# Mutational analysis of a nanobody modelled against a death-on-curing family protein

The target was a death-on-curing family protein from Chroococcaceae, or possibly one domain of it, and the binder was a 121-residue nanobody (VHH). All structures and binding outcomes described here were computed, and none was measured.

Target sequence: MNIEWLSLDDVILMHDDQIRLYGGSAGVRDCGGLEATINRPQALKYYQPETSVFQLAACYATLAKAHCFVDGNKRTAAEVALVFLYLNGYRSKIEEVDLVEIFVEFVIGNITEEELAFIFEKNCVDLT

Starting nanobody: QVQLQESGGGLVQPGGSLRLSCAASGRTSSSSPMSWFRQAPGKEREFVATAISISGKTFYADSVQGRFTVSRDNAKNTVYLQMNSLKPEDTAVYYCAIESVLGGSSDAFYWGQGTQVTVSS

The two are predicted to dock like this:
């Protein structure tokens, strides 16, 4: 199946939107870390071809932990992960308040990347 | 905070074409999908097509695949639906919608008021 990937430019645009809509300071604190984080899902799929779109979305969500932006890291990571799922045919049904809690727990390490992938898998519907 | 205005509906003969427009205003995100839905009398509203600005990705219902084309003008924050080879079965009120992917099951679709398309001899 052909995966629809998000680019560095896509993620920067999504971050800009989050700052415009919700406030906070613009800027990229760690350009190298941001680029590495955004390229990681493609590398994961290349080396482990059985990786699911939900595992790839969780891989994108690690942006929340990478502290690559001045502000808006968790909200941008959530948007990036869910937009990636949408582009690949899945819509999250996770209520926004629950999504905030999930990403807080993910950032502090109470939810692993694998557990986050499972949460996405169980809470998405197929758009087809 | 989001307002949608559809236009371009009308009466057309079978085999004809129409182009619908939907302009969005207010607090929108380029990552939010913009979609067309339609509702025929006595039927439930059904999905027609979606355009997502981020990747240019589009989705279509099977019943319109190959006949309808959705496109988006980001500068005007406007989505279009080019409808070709129209059939009487395409007769419906067509609604524009914008969706927050972060909105969950209770997510707010913001809906336009709709535009009537009638395909009749």
């Amino acid at each position: 199946m052909n995966i629809e990937w998000l680019s560095l430019d896509d993620v920067i645009l999504m971050h800009d939107d989050q700052i415009r809509l919700y406030g906070g300071s613009a800027g990229v604190r760690d350009c190298g870390g941001l680029e590495a984080t955004i390229n990681r899902p493609q590398a994961l799929k290349y080396y482990q071809p059985e990786t699911s779109v939900f595992q790839l979305a969780a891989c994108y969500a690690t942006l929340a932990k990478a502290h690559c932006f001045v502000d808006g890291n968790k909200r941008t990571a959530a948007e990036v992960a869910l937009v990636f799922l949408y582009l690949n045919g899945y819509r999250s049904k996770i209520e926004e308040v629950d999504l905030v809690e999930i990403f807080v727990e993910f950032v502090i390490g109470n939810i692993t990347e694998e557990e986050l992938a499972f949460i996405f898998e169980k809470n998405c519907v197929d758009l087809t | 905070q989001v307002q949608l205005q559809e236009s371009g509906g009308g009466l057309v003969q079978p085999g004809g074409s129409l182009r619908l427009s939907c302009a969005a205003s207010g607090r929108t995100s380029s990552s939010s999908p913009m979609s067309w839905f339609r509702q025929a009398p006595g039927k439930e509203r059904e999905f027609v097509a979606t355009a997502i600005s981020i990747s240019g990705k589009t989705f279509y219902a099977d019943s319109v695949q190959g006949r309808f084309t959705v496109s988006r003008d980001n500068a005007k924050n406007t989505v279009y639906l080019q409808m070709n080879s129209l059939k009487p079965e395409d007769t419906a009120v067509y609604y524009c919608a914008i969706e927050s992917v972060l909105g969950g099951s209770s997510d707010a679709f913001y809906w336009g008021q709709g535009t009537q398309v009638t395909v009749s001899s």

Numbering runs sequentially along each chain and follows no antibody scheme. The site on the target was largely helical. In the starting model, the nanobody's CDR1 lay along target Met14, Asp17, Arg20 and Leu21, CDR2 covered target Tyr86 and Leu87, and CDR3 reached target Ala78, Glu79 and the stretch from Arg91 to Glu95. Each design was made by mutating the current lead, initially the starting nanobody, and was compared with that lead.

## Design 1: I52M

The CDR2 mutation I52M was predicted to boost binding, and this design became the current lead. Like isoleucine, Met52 rested against target Tyr86 and Leu87, while nearby binder Ile54 picked up target Leu87 and released Leu13. An unbranched, flexible side chain may fit this hydrophobic patch more easily, although the contacts alone did not explain the gain.

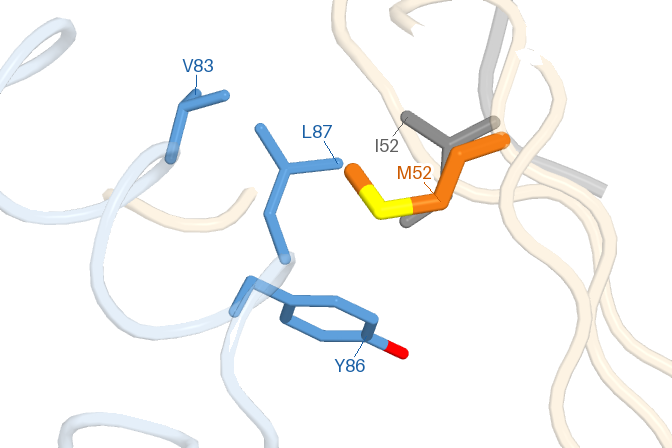
I52M beside target Val83, Tyr86 and Leu87, with the old side chain gray, the new one orange and target residues blue. The close-ups each come from a single predicted structure, whose polar contacts are dashed; the text goes by what most predictions agree on, which may be fewer bonds.

## Design 2: S29N, V101L, G104W

Combining S29N in CDR1 with V101L and G104W in CDR3 gave a design that scored below the current lead. Asn29 kept serine's hydrogen bond to target Glu79 and touched Leu21, but lost the bond to Asp17. Leu101 shifted from target Leu82 to Val83. Trp104 met target Glu96 but gave up glycine's backbone hydrogen bond to Arg91. The lost polar contacts may have outweighed the new packing, and all three mutations were dropped.

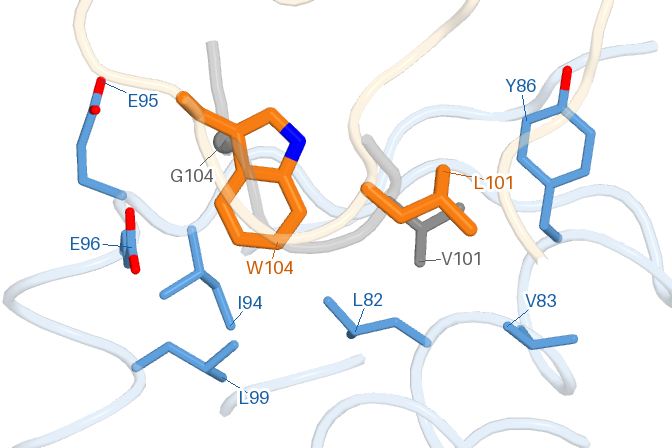
G104W and V101L with target Leu82, Val83, Tyr86, Glu95 and Glu96.

## Design 3: G103R

G103R in CDR3 left the modelled interface about as good as before and was not retained. Glycine had only grazed target Ile94 and Glu95, whereas Arg103 lay against Glu96, without forming a salt bridge. Neighbouring backbone hydrogen bonds rearranged, with no apparent net benefit.

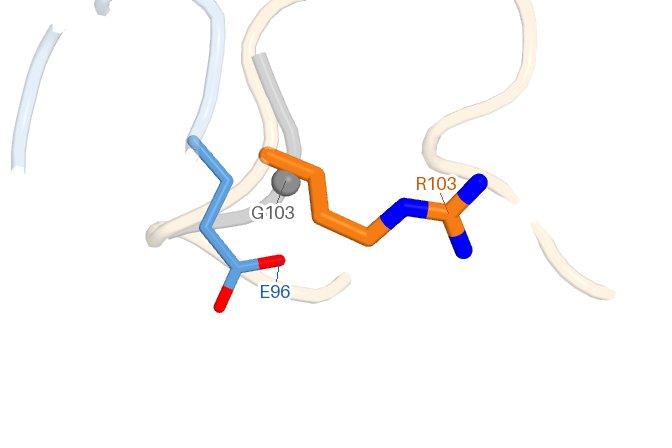
G103R next to target Glu96.

## Design 4: S105G

With S105G, also in CDR3, the design scored level with the current lead, which stayed in place. The backbone hydrogen bond from position 105 to target Glu95 disappeared, as did the side-chain bond from binder Ser106. These bonds therefore seemed dispensable.

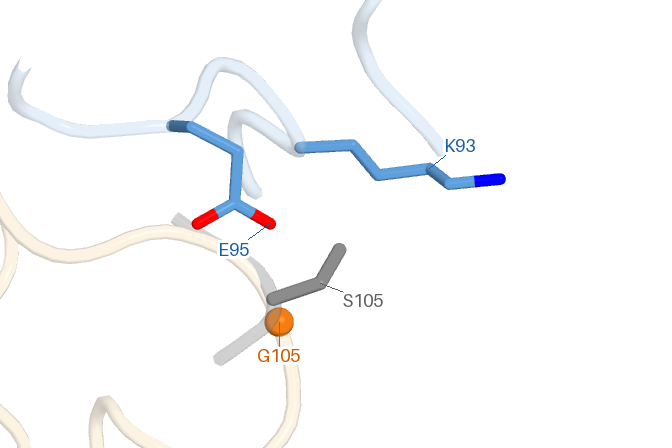
S105G near target Lys93 and Glu95.

## Design 5: S105N

S105N was expected neither to help nor to hurt and was set aside. Asn105 kept the backbone bond to target Glu95 and added packing and a backbone-to-backbone hydrogen bond with Lys93. Extra contacts along this target loop evidently counted for little.

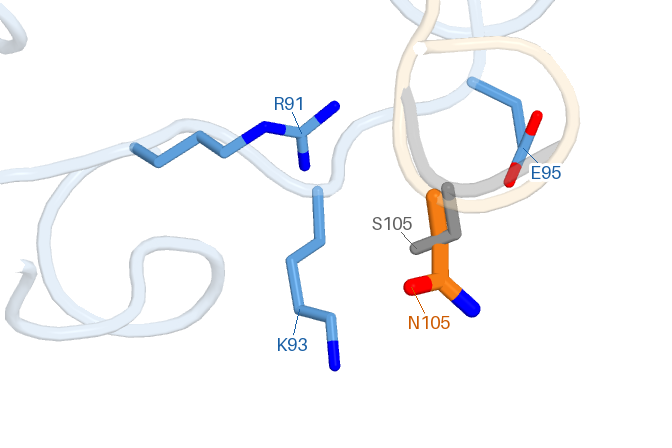
S105N with target Arg91, Lys93 and Glu95.

## Design 6: S29Y, L102F, S106D

The modelled interface deteriorated when S29Y in CDR1 was joined by L102F and S106D in CDR3, so the lead was unchanged. Tyr29 exchanged hydrogen bonds to target Asp17 and Glu79 for broader packing and a bond to Tyr22. Phe102 reached beyond target Ala78 and Glu79 to Leu82, Glu96 and Leu99. Asp106 lost serine's bonds to target Glu95, perhaps through charge repulsion. No single mutation could be blamed.

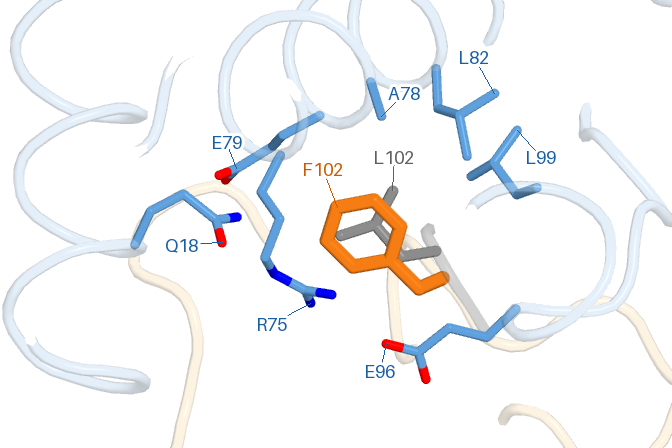
L102F among target Ala78, Glu79, Leu82, Glu96 and Leu99.

## Design 7: S30Y

S30Y in CDR1 was expected to make a stronger binder and was carried forward. Serine had hydrogen-bonded to target Asp17 through both side chain and backbone. Tyr30 preserved the backbone bond, lay against target Asp10 and Leu13, and hydrogen-bonded to Asp10. Tyrosine plausibly suited this helix because its ring could cover the leucine while its hydroxyl reached the carboxylate.

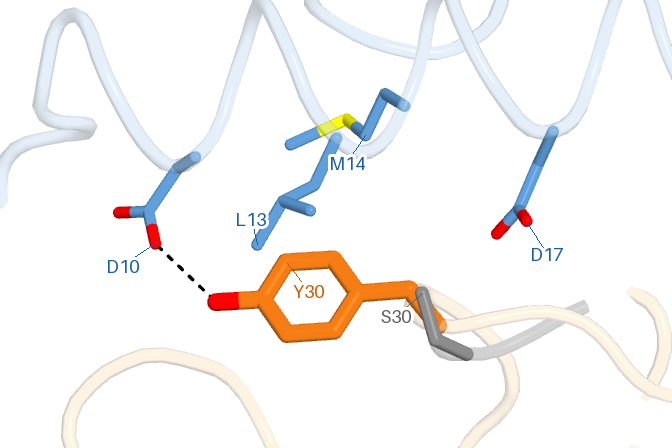
S30Y along target Asp10, Leu13, Met14 and Asp17.

## Design 8: I54M, G103R, S105G

A design carrying I54M in CDR2 with G103R and S105G in CDR3 scored above the current lead and replaced it. Met54 retained target Leu6, Asp10 and Leu87 and traded Met14 for Val83. Arg103 formed a backbone-to-backbone hydrogen bond with target Glu96, and the backbone bond at position 105 moved from Glu95 to Arg91. Binder Leu102 also gained contact with target Arg75, and binder Phe109 with Arg91. Both CDR3 mutations had been neutral alone in an earlier lead, but I54M was never tested singly, so the gain could be assigned only to the combination.

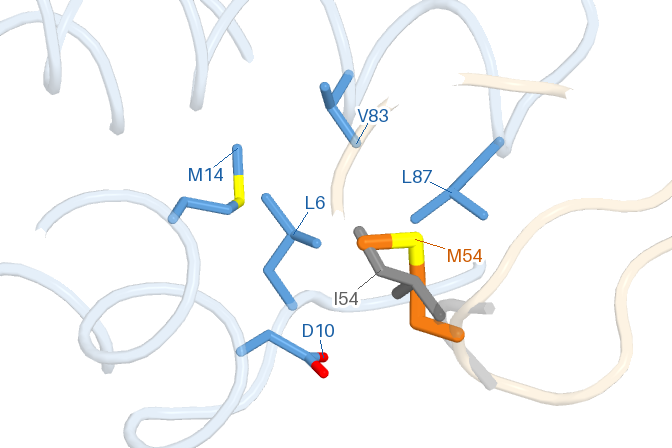
I54M with target Leu6, Asp10, Met14, Val83 and Leu87.

## Design 9: F59I

F59I in CDR2 was predicted to diminish binding and was rejected. Phe59 had spanned target Tyr86, Leu87, Gly89 and Leu127, whereas isoleucine reached only Tyr86. The smaller, branched side chain probably could not cover the same surface as the ring.

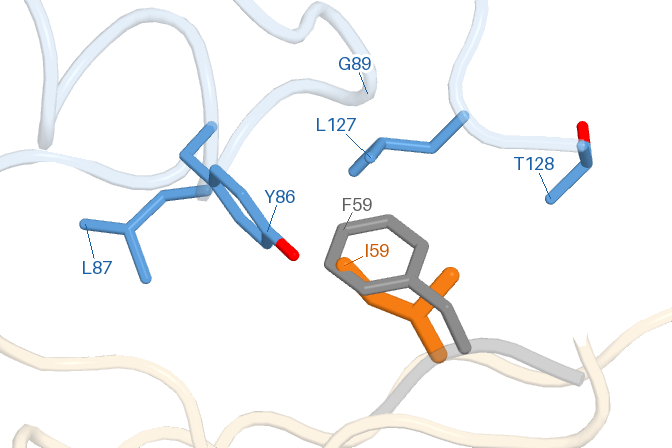
F59I facing target Tyr86, Leu87, Gly89 and Leu127.

## Design 10: F59S

F59S scored far below the current lead and was also discarded. Ser59 made no persistent contact with the target, and CDR3's backbone bonds rearranged. The progression from phenylalanine through isoleucine to serine suggested that the penalty grew as hydrophobic coverage shrank.

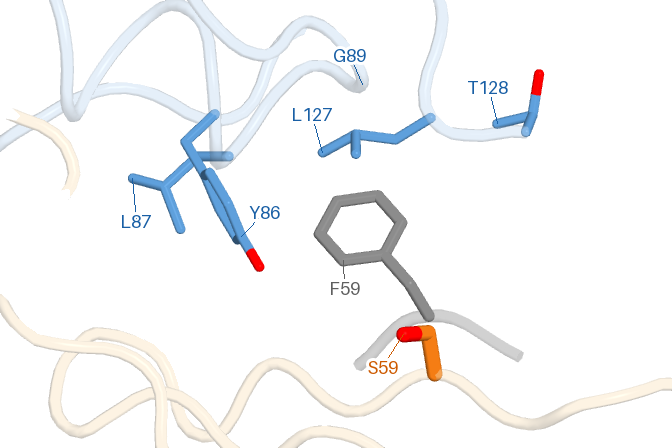
F59S opposite target Tyr86, Leu87, Gly89 and Leu127.

## Design 11: M52E

The modelled interface deteriorated sharply with M52E in CDR2, and methionine was kept. Glu52 still touched target Tyr86 and Leu87, but it placed a carboxylate against a hydrophobic surface, where shedding water was likely to be costly. In CDR1, binder Tyr30 also lost its hold on target Asp10.

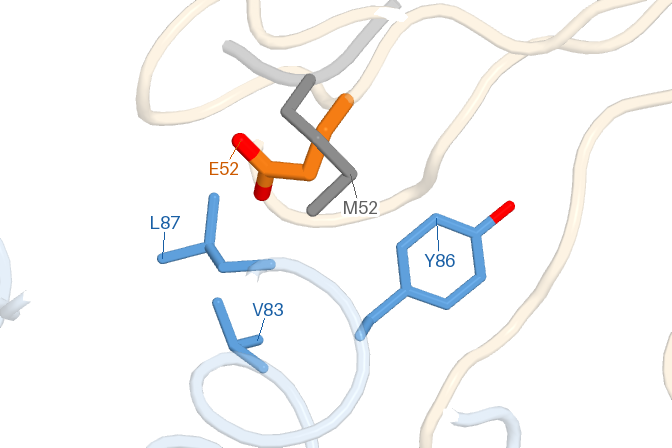
M52E against target Val83, Tyr86 and Leu87.

## Design 12: S31G

Predicted binding was essentially unchanged by S31G in CDR1, which was not adopted. Glycine lost serine's packing against target Met14 and Glu79 and its hydrogen bond to Glu79. Binder Ser29 gained a bond to that glutamate, which may have compensated.

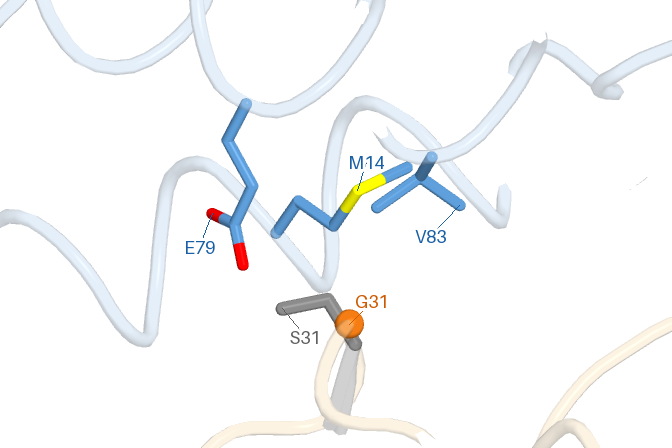
S31G near target Met14, Glu79 and Val83.

## Design 13: Y30F, S31T, F109I

Y30F and S31T in CDR1, together with F109I in CDR3, were expected to give a much weaker binder and were discarded. Lacking the hydroxyl, Phe30 lost target Asp10, though it stayed against Leu13. Thr31 kept serine's contacts and added target Val83, while Ile109 no longer reached Arg91. Either loss could have contributed, as could crowding by threonine's methyl group.

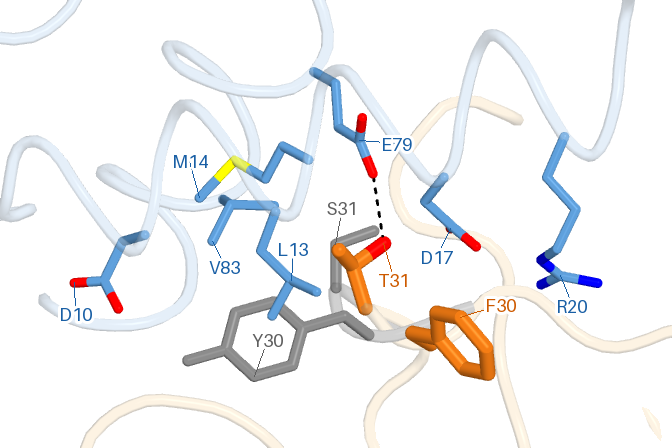
S31T and Y30F with target Asp10, Leu13, Met14, Asp17, Glu79 and Val83.

## Design 14: Y30K, S55P, G104N

The combination of Y30K (CDR1), S55P (CDR2) and G104N (CDR3) was predicted to diminish binding greatly, leaving the lead in place. Despite its positive charge, Lys30 failed to keep tyrosine's contact with target Asp10. Pro55 lost serine's faint contact with the target and may have distorted CDR2, since binder Met54 released target Leu6 and Val83. New hydrogen bonds from Asn104 to target Lys93 and Glu95, and a salt bridge from binder Arg103 to target Glu96, did not make up the deficit.

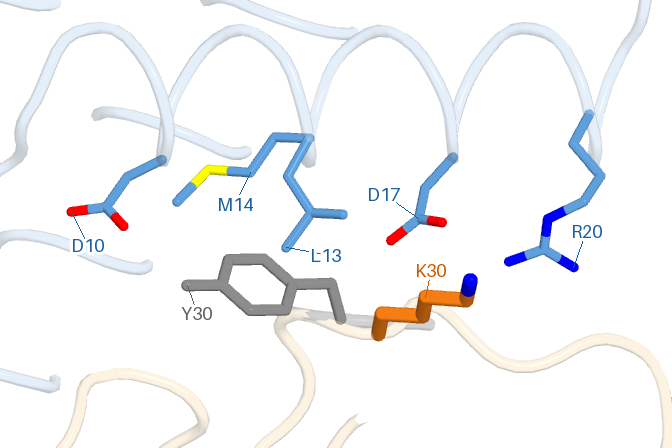
Y30K beside target Asp10, Leu13, Met14 and Asp17.

## Design 15: S31T, S35V, S55I

S31T and S35V in CDR1 with S55I in CDR2 were expected to hurt considerably, and none was kept. Thr31 reproduced serine's contacts, Val35 remained only marginally in touch with target Tyr86, and Ile55 settled against Leu87. These contacts did not explain the decline, but binder Tyr30 again lost target Asp10. S31T was shared with design 13, making it a suspect, though it was never isolated.

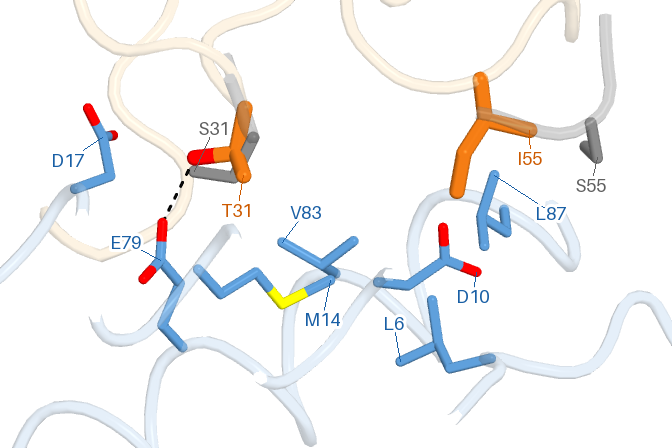
S31T and S55I with target Asp10, Met14, Glu79, Val83 and Leu87.

## Design 16: K57T

K57T in CDR2 scored about the same as the current lead and did not replace it. Thr57 kept lysine's contact with target Leu87 but lost Glu4, suggesting that this peripheral glutamate contributed little.

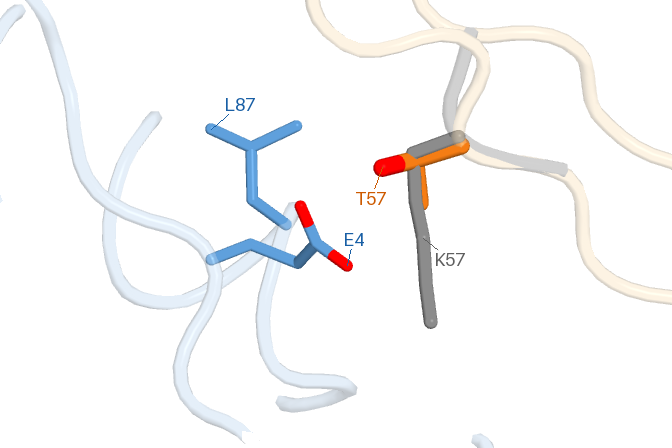
K57T with target Glu4 and Leu87.

## Design 17: G104L

G104L in CDR3 produced no clear change in predicted binding and was not carried forward. Leu104 lay against target Lys93, Ile94 and Glu95, where glycine had made at most glancing contact. New CDR3 backbone bonds to target Arg91 appeared, but binder Glu99 lost its packing against that arginine and binder Val101 lost target Val83. The gains and losses may have cancelled.

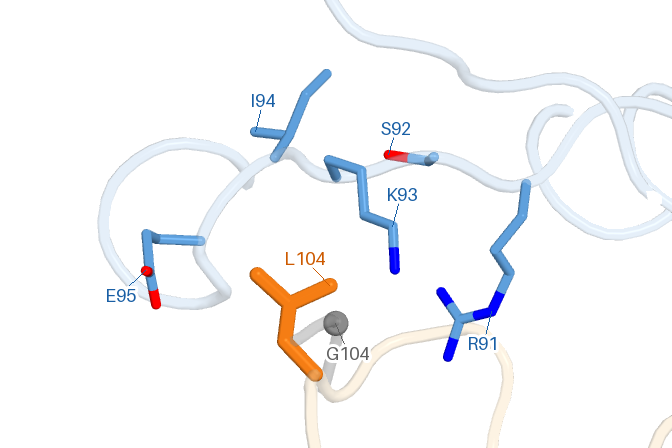
G104L along target residues Arg91 to Glu95.

## Final design and the preferences of the site

Design 8 was the best overall, carrying S30Y, I52M, I54M, G103R and S105G. It scored far above the starting nanobody, and its interface was predicted with confidence.

Final nanobody: QVQLQESGGGLVQPGGSLRLSCAASGRTSYSSPMSWFRQAPGKEREFVATAMSMSGKTFYADSVQGRFTVSRDNAKNTVYLQMNSLKPEDTAVYYCAIESVLRGGSDAFYWGQGTQVTVSS

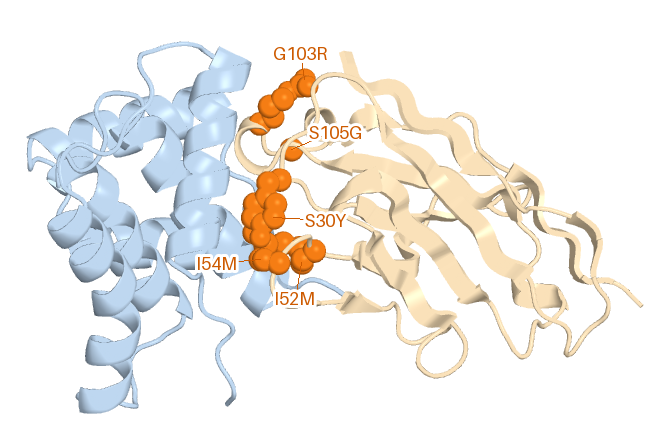
The final complex, with the target pale blue, the binder pale orange and side chains that differ from the start shown as orange spheres.

The predictions favored hydrophobic coverage of target Tyr86 and Leu87 by CDR2, with methionine at binder position 52 and phenylalanine at 59. Methionine at 54 extended this coverage as part of a successful combination. In CDR1, they favored tyrosine at 30, covering target Leu13 and hydrogen-bonding to Asp10. Binder Glu99, which bonded to target Tyr86 and formed a salt bridge with Arg91, was never varied, so its importance remained untested.

Binder positions 57 and 103 to 105 tolerated the single mutations tried, as did position 31 with glycine, and added contacts with target Lys93 to Glu96 brought no predicted gain by themselves. The changes to avoid, according to the predictions, were a negative charge at binder position 52, a smaller side chain at 59 and, less certainly, any mutation that pulled position 30 away from target Asp10.